# Tuning a minibinder against a Paramecium MORN repeat protein

The target is a MORN repeat protein from Paramecium.

Target sequence: MGGAISKKRWGKSIMDQDNDSDSDNSNKSKETPKNQQSFIYRKLKIDENFPTWLQEMFKKHGPYNSPEKLEINKDLEYVEQELDENYFFLGFTQNKKKHGYGVMLMNEIFYEGSFEQDMIKGWGRQLEPTLLMEGYWENNQIVKDKILIQGNKKYQGQFVNNTLHGKGTMTFDQEDEIYEGDFDLGIRHGKGIMKNLKYDCQYDGDFQNNKMEGNGILLFGNGMEYEGDFFNNQMHGKGYLKYPDGKYYKGEFFENKMHGKGILKGINDIYDGEFQNGLKHGYGKMIVNKFELVGIWVNDIFKEETE

Starting binder: MSRRRFRIRPIGEDYTTKELIEELEELRREYREHRDNGDPDSSSLWILEQMIDIVEALLESAEE

The predicted pose of the binder on its target:
Amino acid sequence: MGGAISKKRWGKSIMDQDNDSDSDNSNKSKETPKNQQSFIYRKLKIDENFPTWLQEMFKKHGPYNSPEKLEINKDLEYVEQELDENYFFLGFTQNKKKHGYGVMLMNEIFYEGSFEQDMIKGWGRQLEPTLLMEGYWENNQIVKDKILIQGNKKYQGQFVNNTLHGKGTMTFDQEDEIYEGDFDLGIRHGKGIMKNLKYDCQYDGDFQNNKMEGNGILLFGNGMEYEGDFFNNQMHGKGYLKYPDGKYYKGEFFENKMHGKGILKGINDIYDGEFQNGLKHGYGKMIVNKFELVGIWVNDIFKEETE
Amino acid sequence: MSRRRFRIRPIGEDYTTKELIEELEELRREYREHRDNGDPDSSSLWILEQMIDIVEALLESAEE
């Protein structure tokens, strides 16, 4: 069933092959292309030559917005190569080597951007069925200003071995959430700031394995503020939780709740004692105005005075 | 295009039991939605857990 793949023309054409591109968009300029990219885009037949996944990626993300617009250069030769359904190249060459702007499909990897002497080098974007990345390329890797989009997440920052590492920003598009901070091979780690814009919450502190873990400060949208230990995204260990009206809890936490020993300052009272599951529980001392209640508490209820 | 803000204020606010129940039901619905369709690495689920815990505590106090 294989049989011969229709070999397309080898590019011997300078610009202005009399190719009648009838797919005219009403919003496009009818003038001469202003740069190498726009020239190539006029030659692209997306509906005819792109595999379905690539058409969908272009529909979802639009054309590449390169930081650099390469000017038309008459010393470069434009070529088109279509070896089979898994490979094509449309772009500029110099001395028969890819040089300048080009687009290339190889299996399920589509690249568009700059080439230098057959090497991917300069600003460019790579598309795969579930992955988009763009930035400044050297030696087949993005080395600067990388943007990576995978699913509903967008990553920006510095990369090592084609993986986010060092300082970066991760955006959760559907959650209205932004992380800015340290990454260890794609994982939030070290110091970072998380902002959830939907719920108006902010965490500034330690991360480990993508989780708030270590020490940090959490600001809630209602004005509450926690400073202390975190484990597995939860207030844990020792902490200080302040309310906007001046109330506070200072003490131990377990799974987001007051637990163990602590001091709870209310408007008109202060409790110094034991907690369990967020409630006064165990031995404790409460001062209300000038009176003291010292003894055993069960789920916020004073049960037994001790002497 | 309004954002969902947790509006429960500190102790001393007058909330009816009906208002607290309605808020709790909405928070639980949002929690299930994020659990089923959201990104598990986002902070939304644990933020909602915190809000739910607060409203549950207020309801428990109101019922006494």

All structures and binding effects here are computed, not measured, and could be mistaken.

## The binder's loops and helices

Trial 1. Does the binder keep, gain or lose binding with leucine in place of Phe6, arginine in place of Glu30, threonine in place of Ser42 and leucine in place of Ile54?

Prediction: it likely loses binding. The original residues touch the target's Asn222 (from Phe6), Tyr199 (Glu30), Phe172 and Glu175 (Ser42), and Met224 (Ile54). The variant cannot be placed reliably, so the cause is unclear. The starting binder stays.

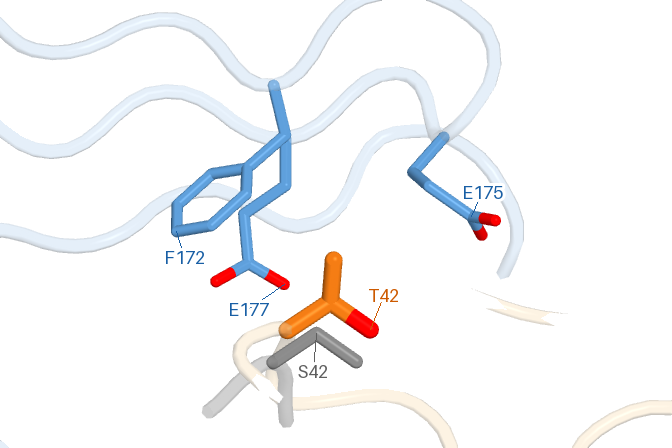
Threonine in place of Ser42 near the target's Phe172, Glu175 and Glu177, with the old side chain gray, the new orange and target residues blue. In every panel, a dashed line is a polar contact in that particular model; the discussion ignores those that don't recur across predictions.

Trial 2. Would proline in place of Arg7 compromise the binder's hold?

Prediction: unlikely; the hold probably tightens. Neither loop residue touches the target steadily, so contacts offer no explanation, though proline may stiffen the loop. This becomes the current lead.

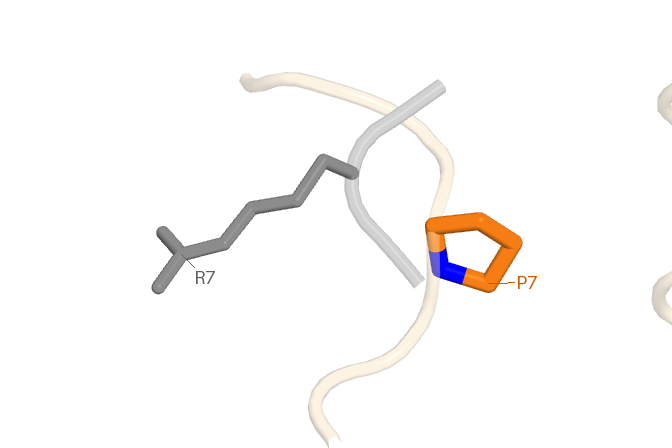
Proline in place of Arg7, with no target residue close enough to draw.

Trial 3. True or false: threonine in place of Asp39, with asparagine in place of Ser42, outperforms the current lead.

Prediction: false; it falls far behind. In the lead, both loop residues rest on the target's Phe172, and Asp39 forms a salt bridge with its Lys153. The variant has no dependable pose. Trial 1 also enlarges Ser42 and ends this way, hinting at limited room, but neither trial isolates it. The lead holds.

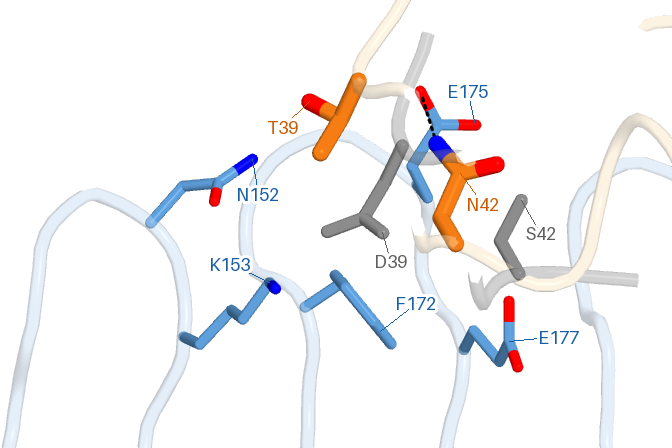
Threonine in place of Asp39 and asparagine in place of Ser42, near the target's Lys153, Phe172 and Glu175.

## The second helix and the first loop

Trial 4. Is it correct that leucine in place of Ile8, with isoleucine in place of Gln50, outperforms the current lead?

Prediction: correct. In the first loop, Leu8 only grazes the target's Asn222, which Ile8 lay against. On the second helix, Ile50 inherits glutamine's contacts with the target's Phe220 and Asn256. A nonpolar side chain plausibly suits that aromatic neighbor, though the credit cannot be divided. Both mutations carry forward.

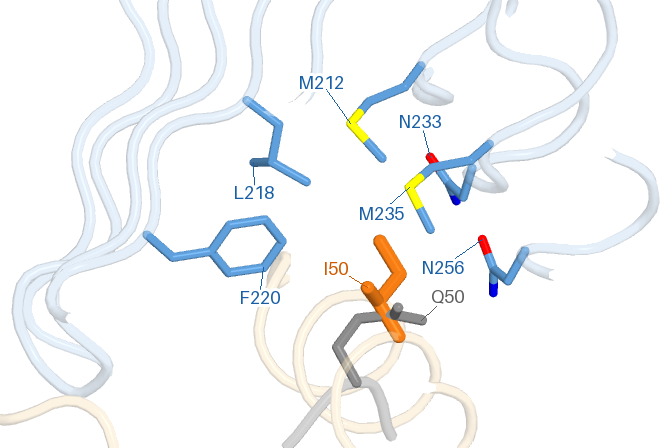
Isoleucine in place of Gln50, near the target's Leu218, Phe220 and Asn256.

Trial 5. Is binding better or worse with valine in place of Phe6, asparagine in place of Ser43, proline in place of Trp46 and alanine in place of Glu60?

Prediction: better. Asn43 hydrogen-bonds to the target's Arg188, replacing serine's side-chain bonds to Glu177 and Asn196. Val6 gives up phenylalanine's contacts, and position 60 remains peripheral. Pro46 keeps the target's Asn233 but loses Met212 and Leu218. The pose shifts, and the binder's Ile47 gains the target's Met194 and Leu218, so shedding bulk may let the helix settle differently. All four join the lead.

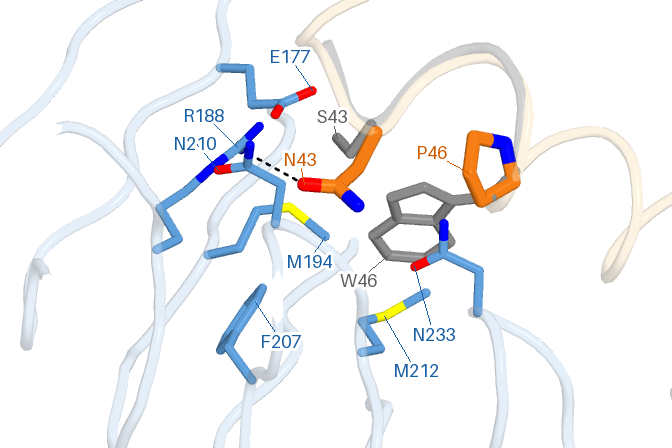
Asparagine in place of Ser43 and proline in place of Trp46, near the target's Glu177, Arg188, Met194 and Asn233.

Trial 6. Should we expect improvement from aspartate in place of Pro10?

Prediction: no meaningful change. Here the loop proline has no lasting contact, and aspartate merely brushes the target's Asn222, so little seems to be at stake. Pro10 stays.

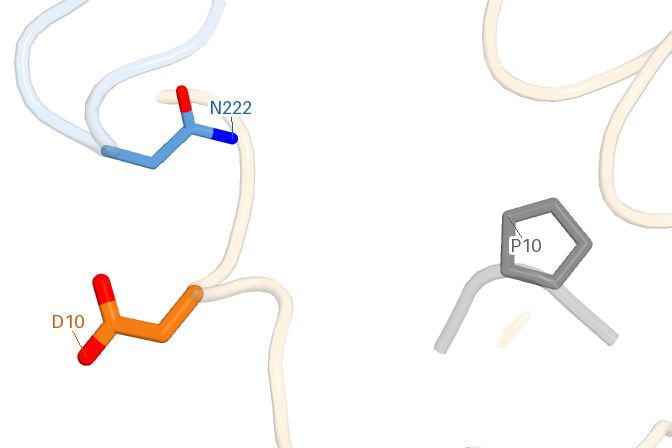
Aspartate in place of Pro10 near the target's Asn222, with the old binder laid onto the new pose.

Trial 7. Is binding kept, gained or lost with valine in place of Arg3, arginine in place of His34, valine in place of Met51 and methionine in place of Ile54?

Prediction: likely lost. On the first helix, Arg34 brings positive charge close to the target's Lys198, which loop residue Val3 only skims. On the second, the shorter Val51 loses the target's Tyr199, while Met54 trades Leu241 for Phe220. Repulsion and lost packing could both contribute. The lead stands.

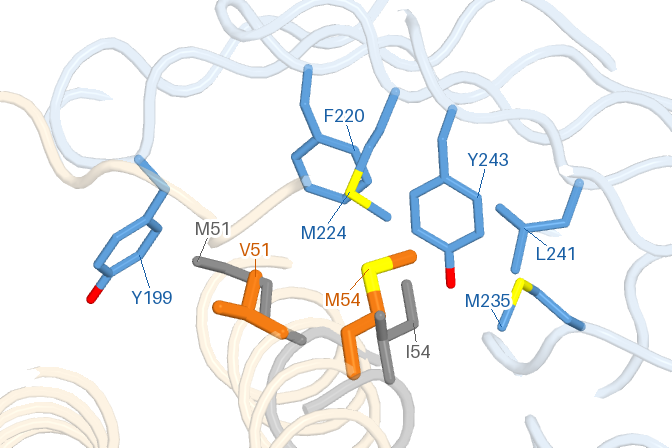
Valine in place of Met51 and methionine in place of Ile54, near the target's Tyr199, Phe220, Met224 and Leu241.

Trial 8. Would leucine in place of Ile47 compromise the hold?

Prediction: unlikely; it stays about the same. Both isomers reach from the second helix to the target's Met194, Cys201 and Leu218, with leucine exchanging Tyr199 for Asn196. This largely hydrophobic patch appears to accept either shape. Ile47 stays.

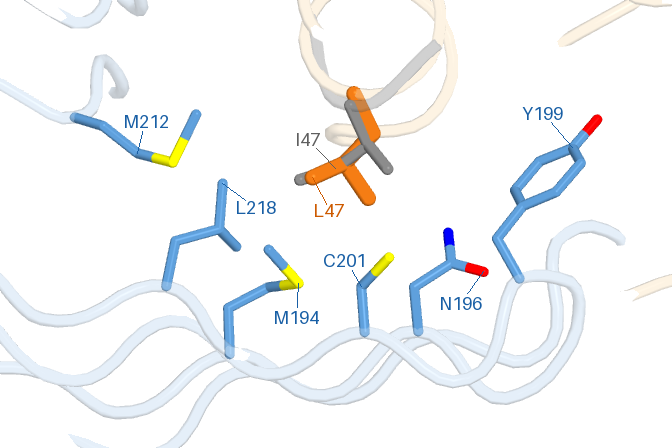
Leucine in place of Ile47, near the target's Met194, Asn196, Tyr199, Cys201 and Leu218.

## The loop between the helices and its surroundings

Trial 9. True or false: leucine in place of Arg5, leucine in place of Val6, lysine in place of Arg9 and threonine in place of Asp39 together outperform the current lead.

Prediction: false; the two tie. Thr39 loses the salt bridge but still lies against the target's Lys153 and Phe172, and adds a hydrogen bond to Glu175. In the first loop, Leu5 newly reaches the target's Phe220 and Met224, while Leu6 and Lys9 contribute little contact. The salt bridge looks dispensable here, though gains may mask its loss. None is kept.

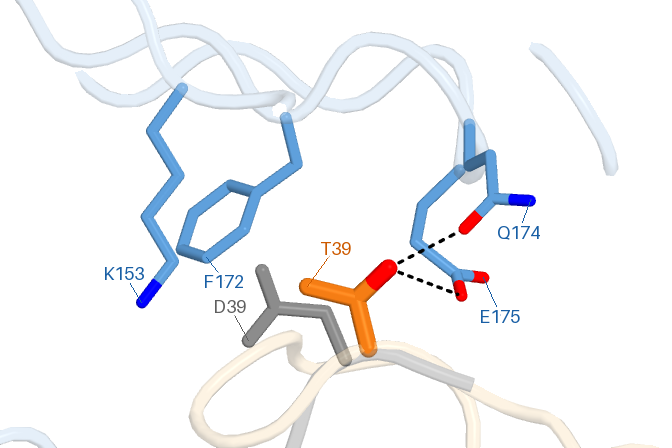
Threonine in place of Asp39, near the target's Lys153, Phe172 and Glu175.

Trial 10. Is it correct that lysine in place of Arg3, aspartate in place of Pro10, glutamine in place of Glu49 and phenylalanine in place of Ile54 outperform the current lead?

Prediction: incorrect; they are on par. The first three make little or no contact. Phe54 keeps the target's Met224 and Leu241 and adds Met235, but the binder's Ile50 loses Met235 and Leu218. The larger ring may simply redistribute packing. The lead is unchanged.

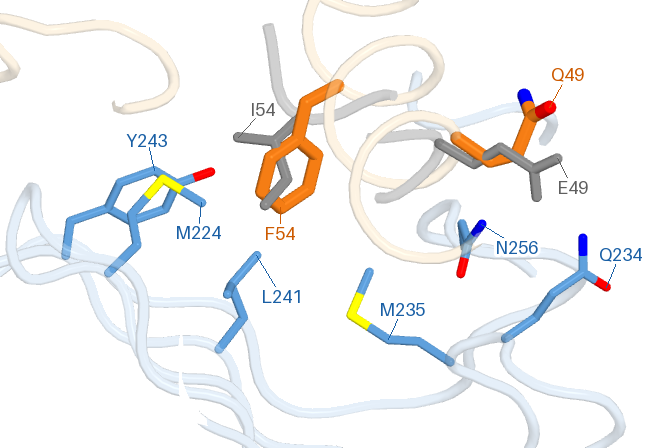
Glutamine in place of Glu49 and phenylalanine in place of Ile54, near the target's Met224, Met235, Leu241 and Asn256.

Trial 11. Hypothetically, with histidine in place of Ile11 and leucine in place of Asp39, would this binder be worse at holding the target, or better?

Prediction: worse. His11 loses isoleucine's faint loop contacts with the target's Asp245 and Lys247. Leu39 keeps the target's Phe172 and Glu175 but, unlike threonine, leaves Lys153 entirely. That charged neighborhood may prefer a small polar residue, although His11 could share responsibility. Neither is kept.

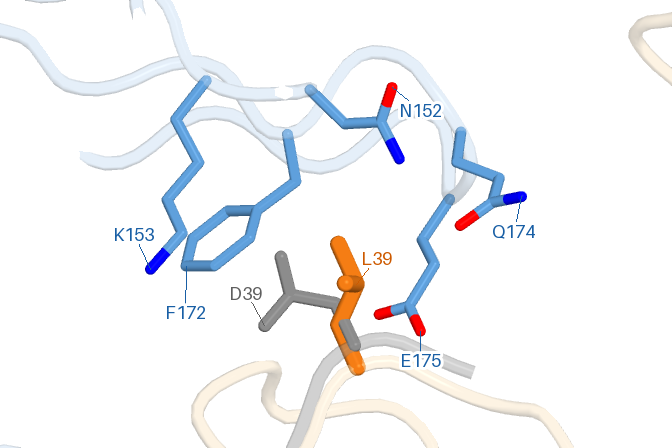
Leucine in place of Asp39, near the target's Lys153, Phe172 and Glu175.

## The first helix and the start of the second

Trial 12. Should we expect improvement from methionine in place of Glu23?

Prediction: yes. Neither residue at this first-helix position steadily contacts the target, but the binder's Glu13 gains a hydrogen bond to the target's Asn222. The effect may be indirect, through how the first loop sits. This becomes the current lead.

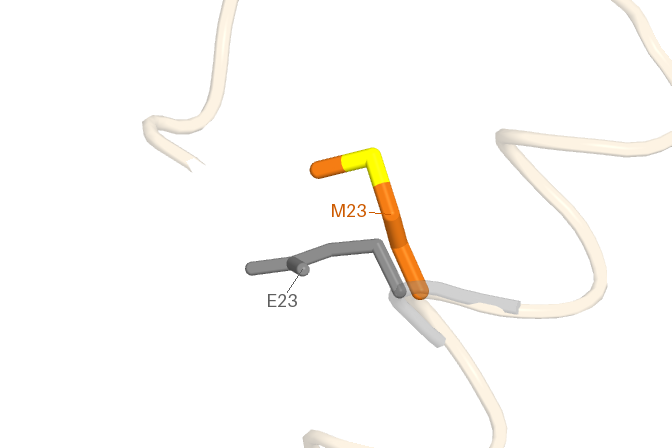
Methionine in place of Glu23, with no target residue close enough to draw.

Trial 13. Does alanine in place of Ser44 keep, gain or lose binding?

Prediction: it likely keeps it. Near the start of the second helix, serine hydrogen-bonds to the target's Asn196. Alanine lacks the hydroxyl and only brushes Glu177, Asn196 and Tyr199, suggesting that this bond alone matters little. Ser44 stays.

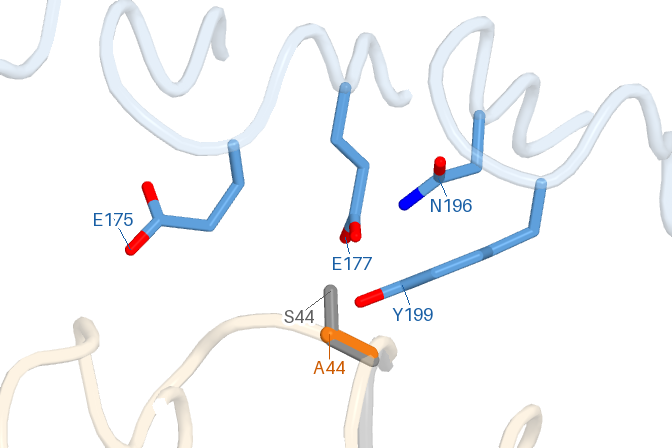
Alanine in place of Ser44, near the target's Glu177, Asn196 and Tyr199.

Trial 14. Would aspartate in place of Pro10, with alanine in place of Ser44, compromise the hold?

Prediction: yes, it likely would. Ala44 again drops the bond to the target's Asn196. Pro10 now rests on the target's Asn222, which aspartate only grazes, and Glu13's bond there disappears. Each mutation was neutral alone, but aspartate was tried on an earlier lead. Either Pro10 has come to matter or small losses add up. Neither is kept.

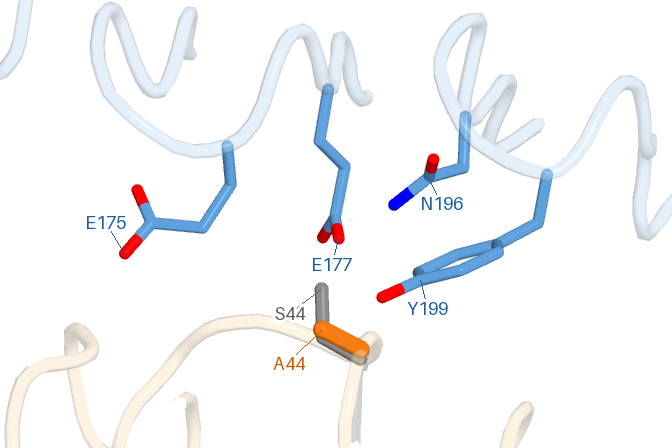
Alanine in place of Ser44, near the target's Glu175, Glu177, Asn196 and Tyr199.

## What this target wants

The best design comes from trial 12 and is predicted to bind far better than the start, with a confidently modelled interface. Its new residues are Val6, Pro7, Leu8, Met23, Asn43, Pro46, Ile50 and Ala60.

Final binder: MSRRRVPLRPIGEDYTTKELIEMLEELRREYREHRDNGDPDSNSLPILEIMIDIVEALLASAEE

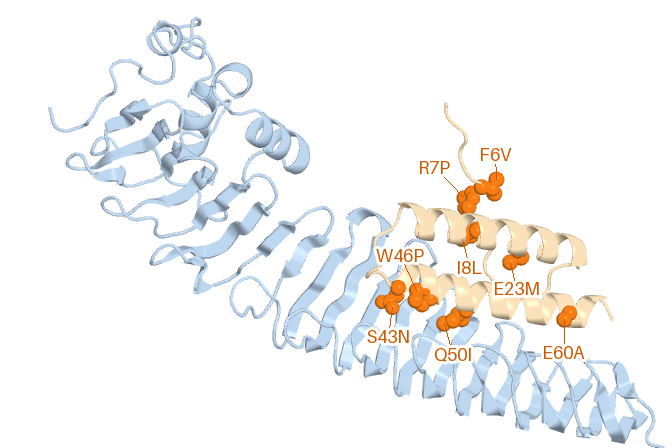
The final complex, with the target pale blue, the binder pale orange and side chains that differ from the start as orange spheres.

The predictions favor a hydrophobic face on the second helix. The binder's Ile47, Leu48, Ile50, Met51, Ile54 and Leu58 cover a target strip that includes Met194, Tyr199, Leu218, Phe220, Met224, Leu241 and Tyr243. Leucine also serves at position 47, and tryptophan is unnecessary at 46.

Beside that face, they favor compact polar side chains: the binder's Asp39 and Asp41 at the target's Lys153, Ser42 against Phe172, and Asn43 bonding to Arg188. In the first loop, they favor proline at position 7 and keeping Pro10, Ile11 and Glu13 against the target's Asn222, perhaps helped by the binder's Met23.

They argue against pairing Asp10 with Ala44. More tentatively, since these mutations came in groups, they suggest avoiding larger residues at binder position 42, leucine at 39, valine at 51, and arginine at 34 beside the target's Lys198.